The target site poses a mixed chemical problem. Its helices offer greasy leucine and isoleucine side chains, but acidic residues and a lysine sit among them, so a binder has to cover the oily patches while answering the charges. The target is a DNA-binding HxlR family transcriptional regulator from Methanococcus voltae, possibly only one domain of it. The binder is an 85-residue minibinder with three helices.

Structures and outcomes here are all computed, not measured, so experiments could show different effects on binding.

Target sequence: MSSKKILDKLATEEDKEELAIATLINNYTTIALIKADLEEATSKKKMLKLQNNIDNEIFQICNELAQYMISKDLDEMEYLGILVKVDKETKNISFEPNPNYNY

Starting binder: SERERLERKLAFLDEVGAEQRATVRSLANASIAIIEAELAELGDGEEAEEERAFLEERIASIRRHVREHEAFLRRARSEILDARA

Computed backbone of the complex, before any changes:
């Protein structure tokens, strides 16, 4: 089951929607950090096939998040100290630490 | 009922969490395997020793990211269980 089905599993309840979004954000940040470590450690040639798999997972997560945010008319949202922003014209997504977040 | 709502939420998290954990682990393991191949290609000398330490830290960092990913899922699960009780 792919990440694109997570938003299809958003049930009729708001609680499932929040949980699905939180898990997408957690999954993105983890995969992005793994990608960064790998890119520092090796060349693009050696990671080519794995890079495609990683980039596809990231692309799917970003599309699901952008689709969700646009459907809710949100320019930004936050979960657990991660600020997610969408440019509604380009559909580009960004992730930032929120400097005001307290645990 | 509230208890039934929380049980459905828990079942949803367990299903999604299992899938995401498998994906993250697969990508992490493949990444580590590539870095281990780099380690195996290193020769001797001070430059190689510095590169080995750097690559070993990249592997440790990837393993830490996986642990943090799984800790997030455990915390989310615990919060649902606490609310259910």

The starting design is the first incumbent. Each mutant is built on the incumbent of the moment and replaces it only if it is predicted to bind better.

## Methionine at position 16

Q: Binder Val16, in helix 1, touches the target's Ile6. How does methionine in place of Val16 change predicted affinity for the target?

A: It probably leaves it about unchanged, so the incumbent stays. Met16 touches the target's Ala20 instead of Ile6. One apolar side chain replaces another, which may be why little changes.

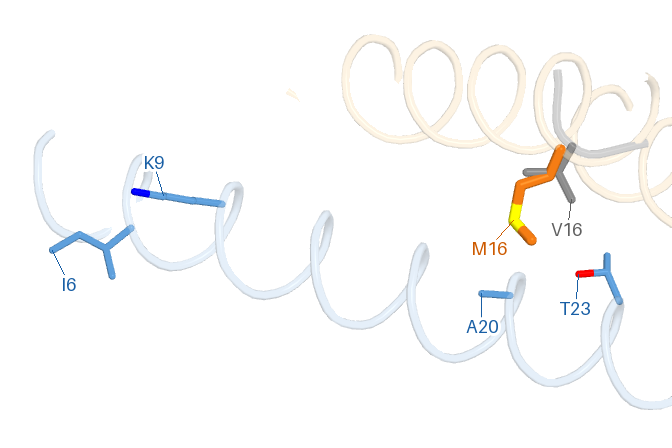
Methionine (orange) in place of binder Val16 (gray), with target residues Ile6, Lys9, Ala20 and Thr23 in blue. The close-ups each come from a single predicted structure, whose polar contacts are dashed; some don't hold up in repeat predictions, and the text doesn't count them.

## Positions 8, 12 and 27

Q: In helix 1, binder Arg8 forms a salt bridge with the target's Glu13, and Phe12 lies against Lys9, Lys16, Leu19 and Ala20. In helix 2, Leu27 sits against Ile31 and Ile54. I'm sorry to bother you, but could you say whether asparagine in place of Arg8, leucine in place of Phe12 and serine in place of Leu27 are together a favourable change for binding the target?

A: No, unfavourable, by prediction, and the incumbent stays. Asn8 now meets Leu10, Leu12 meets Leu7 and Leu19, and Ser27 only grazes Ile34. Small, polar serine is probably a poor partner for isoleucines, but the three mutations can't be separated here.

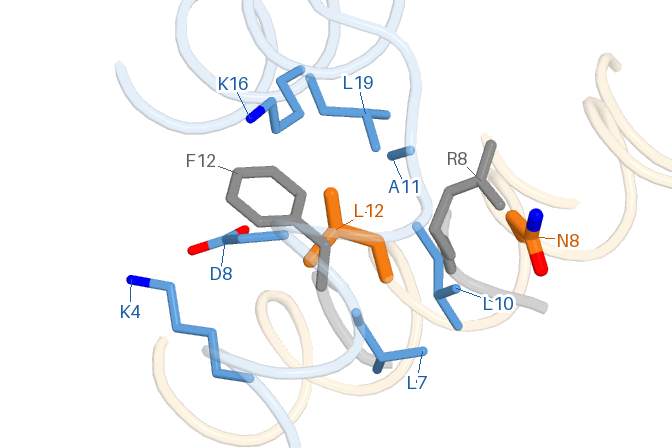
Leucine in place of binder Phe12 and asparagine in place of Arg8, near target residues Leu7, Leu10, Lys16 and Leu19.

## Positions 38, 61 and 66

Q: Binder Glu38, in helix 2, hydrogen-bonds to the target's Thr42 and forms a salt bridge with Lys46. In helix 3, Ser61 hydrogen-bonds to Asp37 and Val66 skims Ile34. If we swap in the variant with valine in place of Glu38, phenylalanine in place of Ser61 and proline in place of Val66, does the binder hold onto the target any differently?

A: Yes, it is predicted to lose hold, by a large margin. The incumbent stays. Val38 makes only slight contact with Thr42 and Lys46, Phe61 rests on Asp37, and Pro66 has no lasting contact. Valine has no charge to pair with Lys46, a likely part of the loss, though the mutations came together.

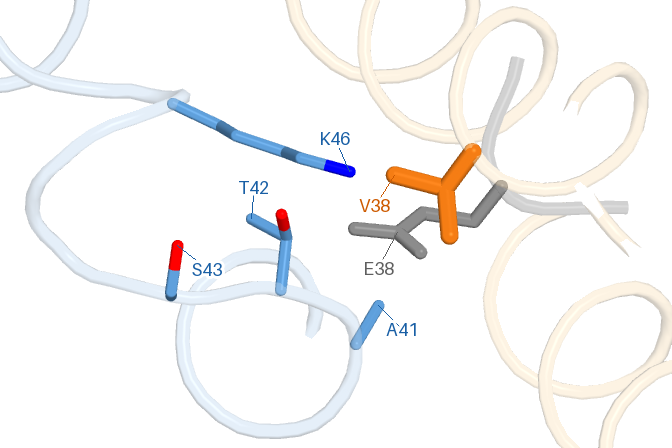
Valine in place of binder Glu38, with target residues Ala41, Thr42, Ser43 and Lys46.

## Positions 12, 31 and 72

Q: Binder Phe12 covers the target's Lys9, Lys16, Leu19 and Ala20. Ser31, in helix 2, touches Leu38. Phe72, in helix 3, reaches Ala22, Thr23, Asn26, Tyr79 and Leu80. Do alanine in place of Phe12, phenylalanine in place of Ser31 and leucine in place of Phe72 cost us anything in binding to the target?

A: Yes, binding is probably lost, and heavily. The incumbent stays. Ala12 has only faint contact with Lys16 and Leu19, and Leu72 keeps only Asn26. Phe31 gains Ile34 and Ile54 alongside Leu38. Smaller side chains at 12 and 72 probably cover less of the target, but no single mutation can be blamed.

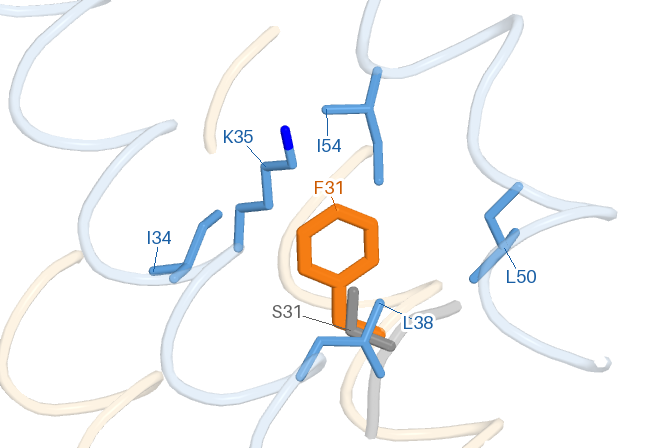
Phenylalanine in place of binder Ser31, with target residues Ile34, Leu38, Leu50 and Ile54.

## Tryptophan at position 31

Q: Binder Ser31 is a small residue resting against the target's Leu38. Gain, loss or no change from tryptophan in place of Ser31?

A: Loss, and a large one by prediction, so the incumbent stays. The model finds no placement it trusts, which leaves no contacts to interpret. Tryptophan is far bulkier than serine, so crowding is a plausible cause.

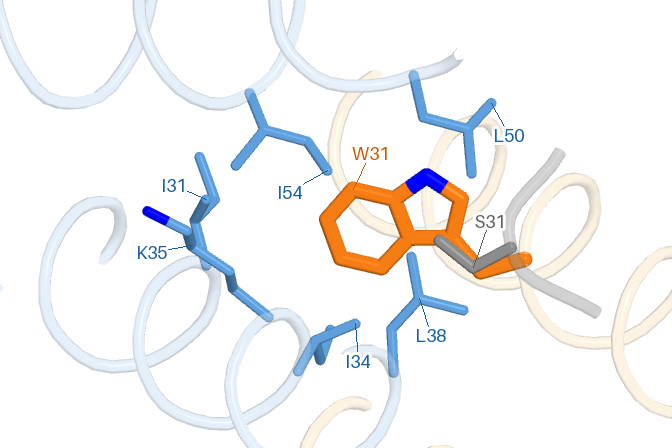
Tryptophan in place of binder Ser31, with target residues Ile34, Leu38, Leu50 and Ile54.

## Aspartate at position 54

Q: Binder Phe54, in helix 3, leans on the target's Glu40. How does aspartate in place of Phe54 change predicted affinity for the target?

A: It probably lowers it, and the incumbent stays. Asp54 has no lasting contact with the target, and binder Ile34 also loses the target's Met47. The new negative charge is probably unwelcome in an area that already holds Glu40.

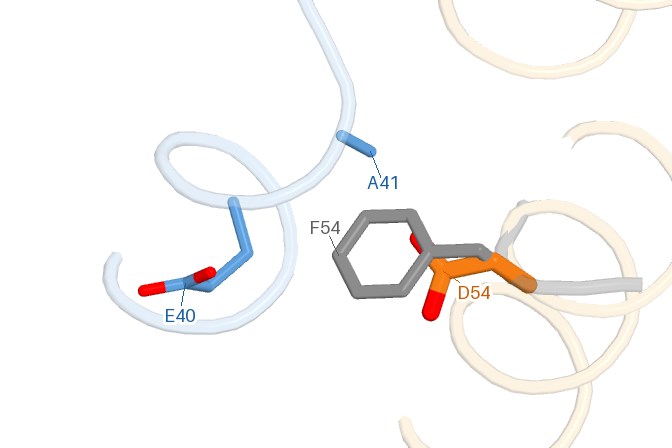
Aspartate in place of binder Phe54, with target residues Glu40 and Ala41.

## Positions 31, 54 and 72

Q: Binder Ser31 touches the target's Leu38, Phe54 touches Glu40, and Phe72 covers Ala22, Thr23, Asn26, Tyr79 and Leu80. Could you say, if it's no bother, whether leucine in place of Ser31, asparagine in place of Phe54 and tyrosine in place of Phe72 are together a favourable change for binding the target?

A: No, strongly unfavourable, by prediction. The incumbent stays. The predicted complex is too uncertain to read new contacts from, so it can't show which mutation does the harm.

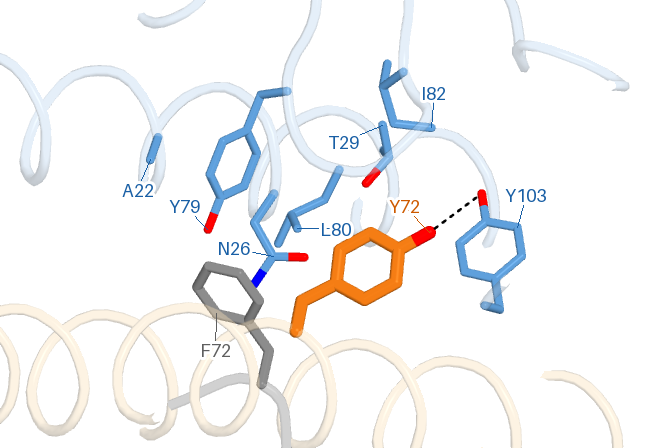
Tyrosine in place of binder Phe72, with target residues Ala22, Asn26, Tyr79 and Leu80.

## Positions 8, 31 and 54

Q: Binder Arg8 pairs with the target's Glu13, Ser31 touches Leu38, and Phe54 touches Glu40. If we swap in the variant with tyrosine in place of Arg8, glutamate in place of Ser31 and tyrosine in place of Phe54, does the binder hold onto the target any differently?

A: Yes, it is predicted to lose hold badly, and the incumbent stays. Again the model can't settle the complex. Tyr8 can't replace arginine's positive charge beside Glu13, which may contribute, but the contacts don't explain the result.

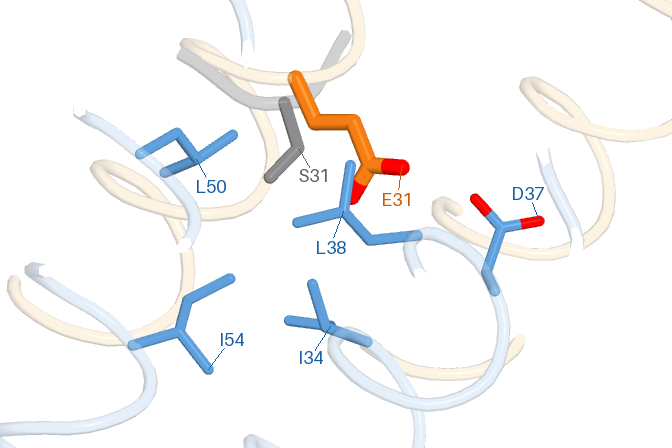
Glutamate in place of binder Ser31, with target residues Ile34, Asp37, Leu38 and Leu50.

## Aspartate at position 65

Q: Binder His65, in helix 3, lies against the target's Leu33 and Ile34 and hydrogen-bonds to Asp37. Does aspartate in place of His65 cost us anything in binding to the target?

A: Yes, some binding is probably lost, and the incumbent stays. Asp65 keeps Leu33 but gives up Ile34 and the hydrogen bond. It also sits close to Asp37, and two negative charges repel, which is the likely reason.

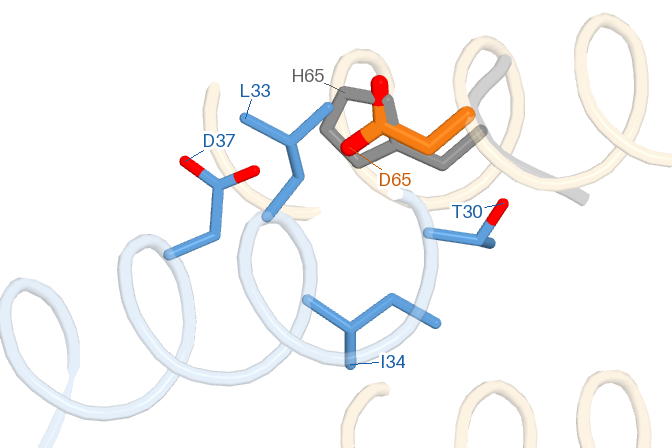
Aspartate in place of binder His65, with target residues Leu33, Ile34 and Asp37.

## Proline at position 28

Q: Binder Ala28, in helix 2, only brushes the target's Ile34. Gain, loss or no change from proline in place of Ala28?

A: Gain, by prediction, and this mutant becomes the new incumbent. Pro28 rests more firmly on Ile34, and the binder shifts on the target. Leu27 picks up Leu50, His69 picks up Asn26 and Ala76 picks up Tyr79, while Arg5 loses its salt bridge with Asp15 and Phe12 loses Ala20. Proline's larger apolar surface may suit isoleucine, though the shift makes the cause hard to pin down.

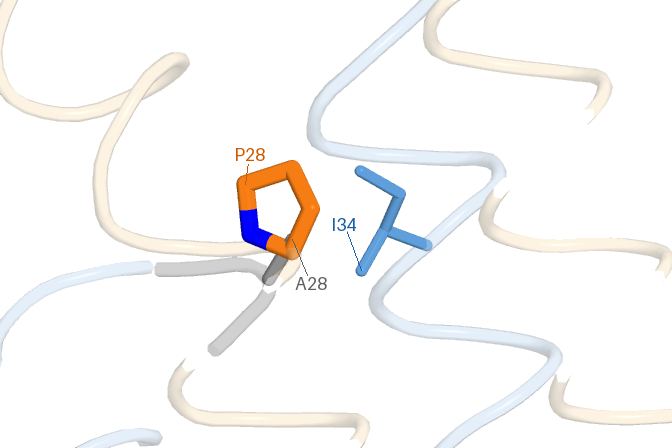
Proline in place of binder Ala28, beside target residue Ile34.

## Positions 30, 51 and 65

Q: The incumbent now carries Pro28. Its Ala30, in helix 2, touches the target's Leu50. In helix 3, Glu51 has no lasting contact, while His65 lies on Leu33 and Ile34 and hydrogen-bonds to Asp37. How do glutamate in place of Ala30, arginine in place of Glu51 and arginine in place of His65 together change predicted affinity for the target?

A: They probably raise it, and all three are carried forward in the new incumbent. Glu30 still touches Leu50, the Arg51 side chain hydrogen-bonds to the backbone of Ala41, and Arg65 keeps Leu33 and Ile34 while forming a salt bridge with Asp37. Opposite charges at that last pair probably help, but the gain belongs to the trio.

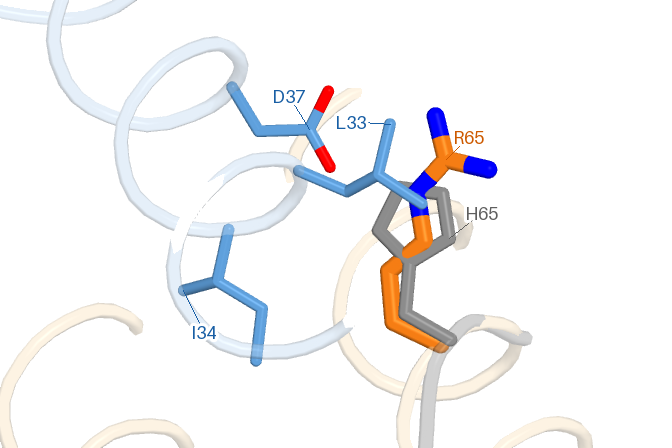
Arginine in place of binder His65, with target residues Leu33, Ile34 and Asp37.

## Positions 16, 54 and 76

Q: In this incumbent, binder Val16 has no lasting contact, Phe54 touches the target's Glu40, and Ala76, in helix 3, touches Tyr79. Would you kindly say whether isoleucine in place of Val16, histidine in place of Phe54 and glutamine in place of Ala76 are together a favourable change for binding the target?

A: No, unfavourable, by prediction, and the incumbent stays. Ile16 grazes Ala20, the His54 side chain hydrogen-bonds to the backbone of Glu40, and Gln76 trades Tyr79 for a faint touch on Leu19. Polar glutamine may suit this spot less well than alanine, but this trio can't settle it.

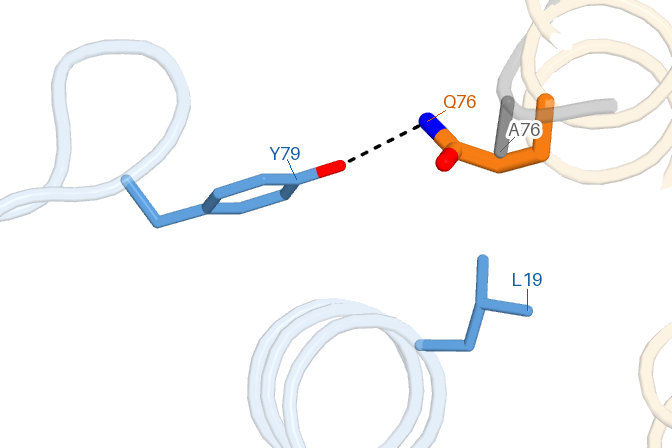
Glutamine in place of binder Ala76, with the old binder laid onto the new pose and target residues Leu19 and Tyr79.

## Glutamine at position 76

Q: Binder Ala76 rests against the target's Tyr79. If we swap in the variant with glutamine in place of Ala76 alone, does the binder hold onto the target any differently?

A: Yes, it is predicted to lose hold, and the incumbent stays. Gln76 has only slight contact with Leu19 and Tyr79, and nearby Arg75 loses Leu80. Glutamine is larger and more polar than alanine, which probably disturbs a close fit.

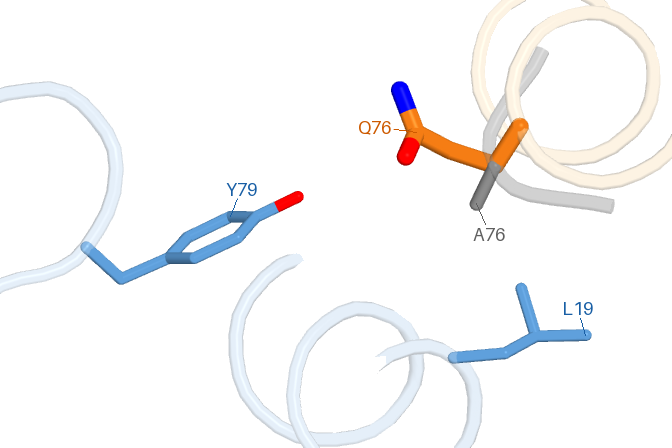
Glutamine alone in place of binder Ala76, with the old binder laid onto the new pose and target residues Leu19 and Tyr79.

## Isoleucine at position 27

Q: Binder Leu27 nestles among the target's Ile31, Ile34, Leu50 and Ile54. Does isoleucine in place of Leu27 cost us anything in binding to the target?

A: No real cost; binding is predicted to hold about level, and the incumbent stays. Ile27 keeps Ile31 and Ile54 but gives up Ile34 and Leu50. The two side chains are equally greasy and similar in size, which probably explains the tie.

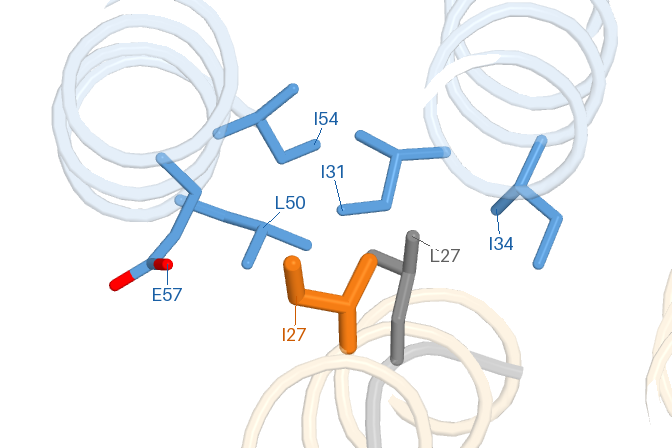
Isoleucine in place of binder Leu27, with target residues Ile31, Ile34, Leu50 and Ile54.

## Positions 9, 19 and 69

Q: Binder Lys9, in helix 1, forms a salt bridge with the target's Asp15. Glu19, in a loop, has no lasting contact. His69, in helix 3, hydrogen-bonds through its side chain to Asn26 and Asn27, and through its backbone to Asn26. Gain, loss or no change from leucine in place of Lys9, isoleucine in place of Glu19 and alanine in place of His69?

A: Loss, by prediction, and the incumbent stays. Leu9 touches Leu7, Ile19 grazes Asn27, and Ala69 keeps its backbone hydrogen bond and its contact with Thr30. Leucine can't pair with Asp15 and alanine's side chain can't hydrogen-bond, so both may contribute.

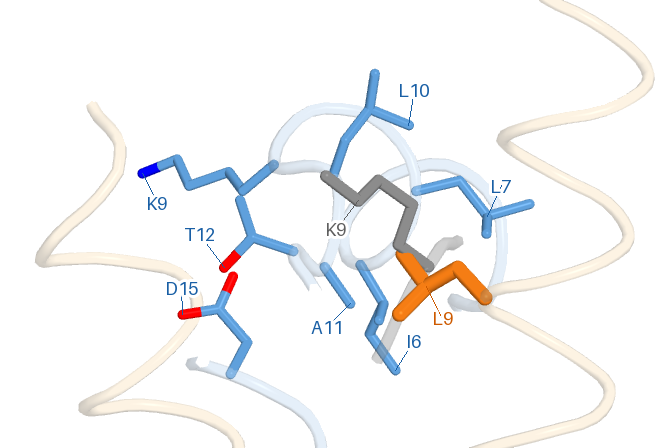
Leucine in place of binder Lys9, with target residues Leu7, Leu10, Ala11 and Asp15.

## Positions 12, 73 and 75

Q: Since the shift, binder Phe12 has no lasting contact. Leu73, in helix 3, skims the target's Thr23 and Asn26, and Arg75 lies on Leu80. How do glutamate in place of Phe12, aspartate in place of Leu73 and phenylalanine in place of Arg75 together change predicted affinity for the target?

A: They probably leave it about unchanged, and the incumbent stays. The Glu12 side chain hydrogen-bonds to the backbone of Ala11, Asp73 still skims the same two residues, and Phe75 still lies on Leu80. With little contact lost, a near tie is unsurprising, though opposing effects could be hidden in the trio.

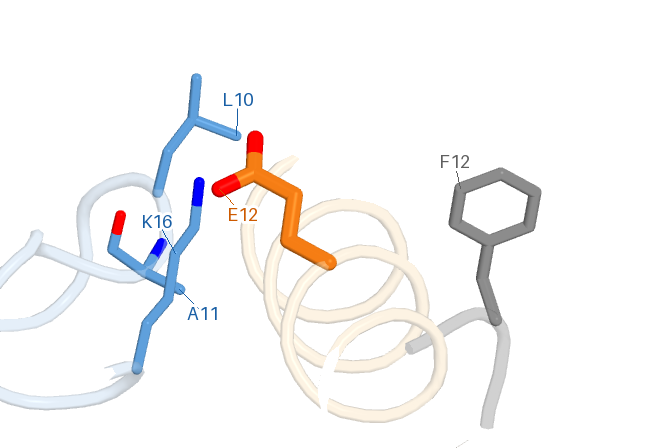
Glutamate in place of binder Phe12, with the old binder laid onto the new pose and target residues Leu10, Ala11 and Lys16.

## Phenylalanine at position 16

Q: Binder Val16 has no lasting contact with the target in the incumbent. I hate to trouble you again, but is phenylalanine in place of Val16 a favourable change for binding the target?

A: Neutral, by prediction: neither clearly favourable nor harmful, so the incumbent stays. Phe16 finds no lasting contact either. A side chain that doesn't meet the target probably has little direct say in binding.

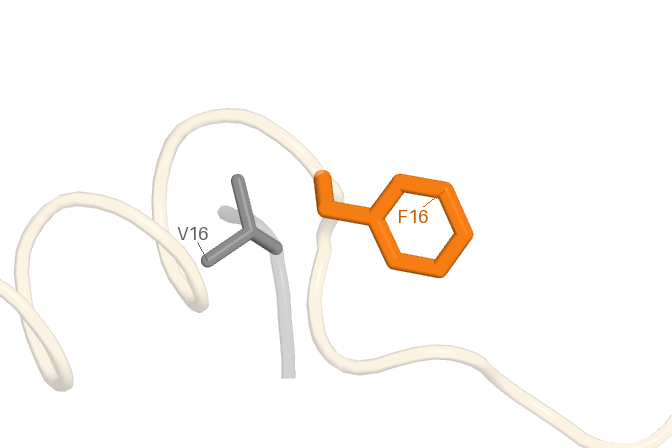
Phenylalanine in place of binder Val16, with the old binder laid onto the new pose and no target residue close enough to be drawn.

## The final design

The overall best is the incumbent with proline at 28, glutamate at 30 and arginine at 51 and 65. It is predicted to bind better than the starting design.

Final binder: SERERLERKLAFLDEVGAEQRATVRSLPNESIAIIEAELAELGDGEEAEERRAFLEERIASIRRRVREHEAFLRRARSEILDARA

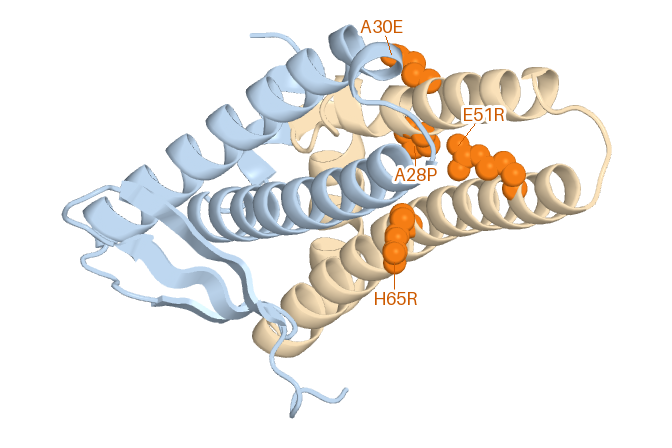
The whole final complex, with the target in pale blue, the binder in pale orange, and the side chains that differ from the start as orange spheres.

## What this target wants from a binder

The predictions favor a greasy core in helix 2. Position 27 needs an apolar side chain against Ile31 and Ile54: leucine and isoleucine rank about level, while serine appears only in a losing trio. Proline at 28 is favored on its own. Position 31 is best kept as small serine beside Leu38. Tryptophan alone is predicted to be very harmful, and phenylalanine, leucine and glutamate all sit in badly losing groups.

Charges should answer the target's own. At 65, near Asp37, aspartate is predicted to hurt, while arginine belongs to a winning trio. Glu38 facing Lys46 and Lys9 facing Asp15 look worth keeping, though each was replaced only alongside other mutations.

Along helix 3, the predictions favor phenylalanine over aspartate at 54 and small alanine over glutamine at 76, next to Tyr79. Phe72 and His69 make broad contacts and look worth keeping, but neither was tested alone. Position 16 is forgiving: methionine and phenylalanine both come out about level there.

What to avoid, then, is bulk at 31, negative charge at 54 or 65, and a larger polar side chain at 76.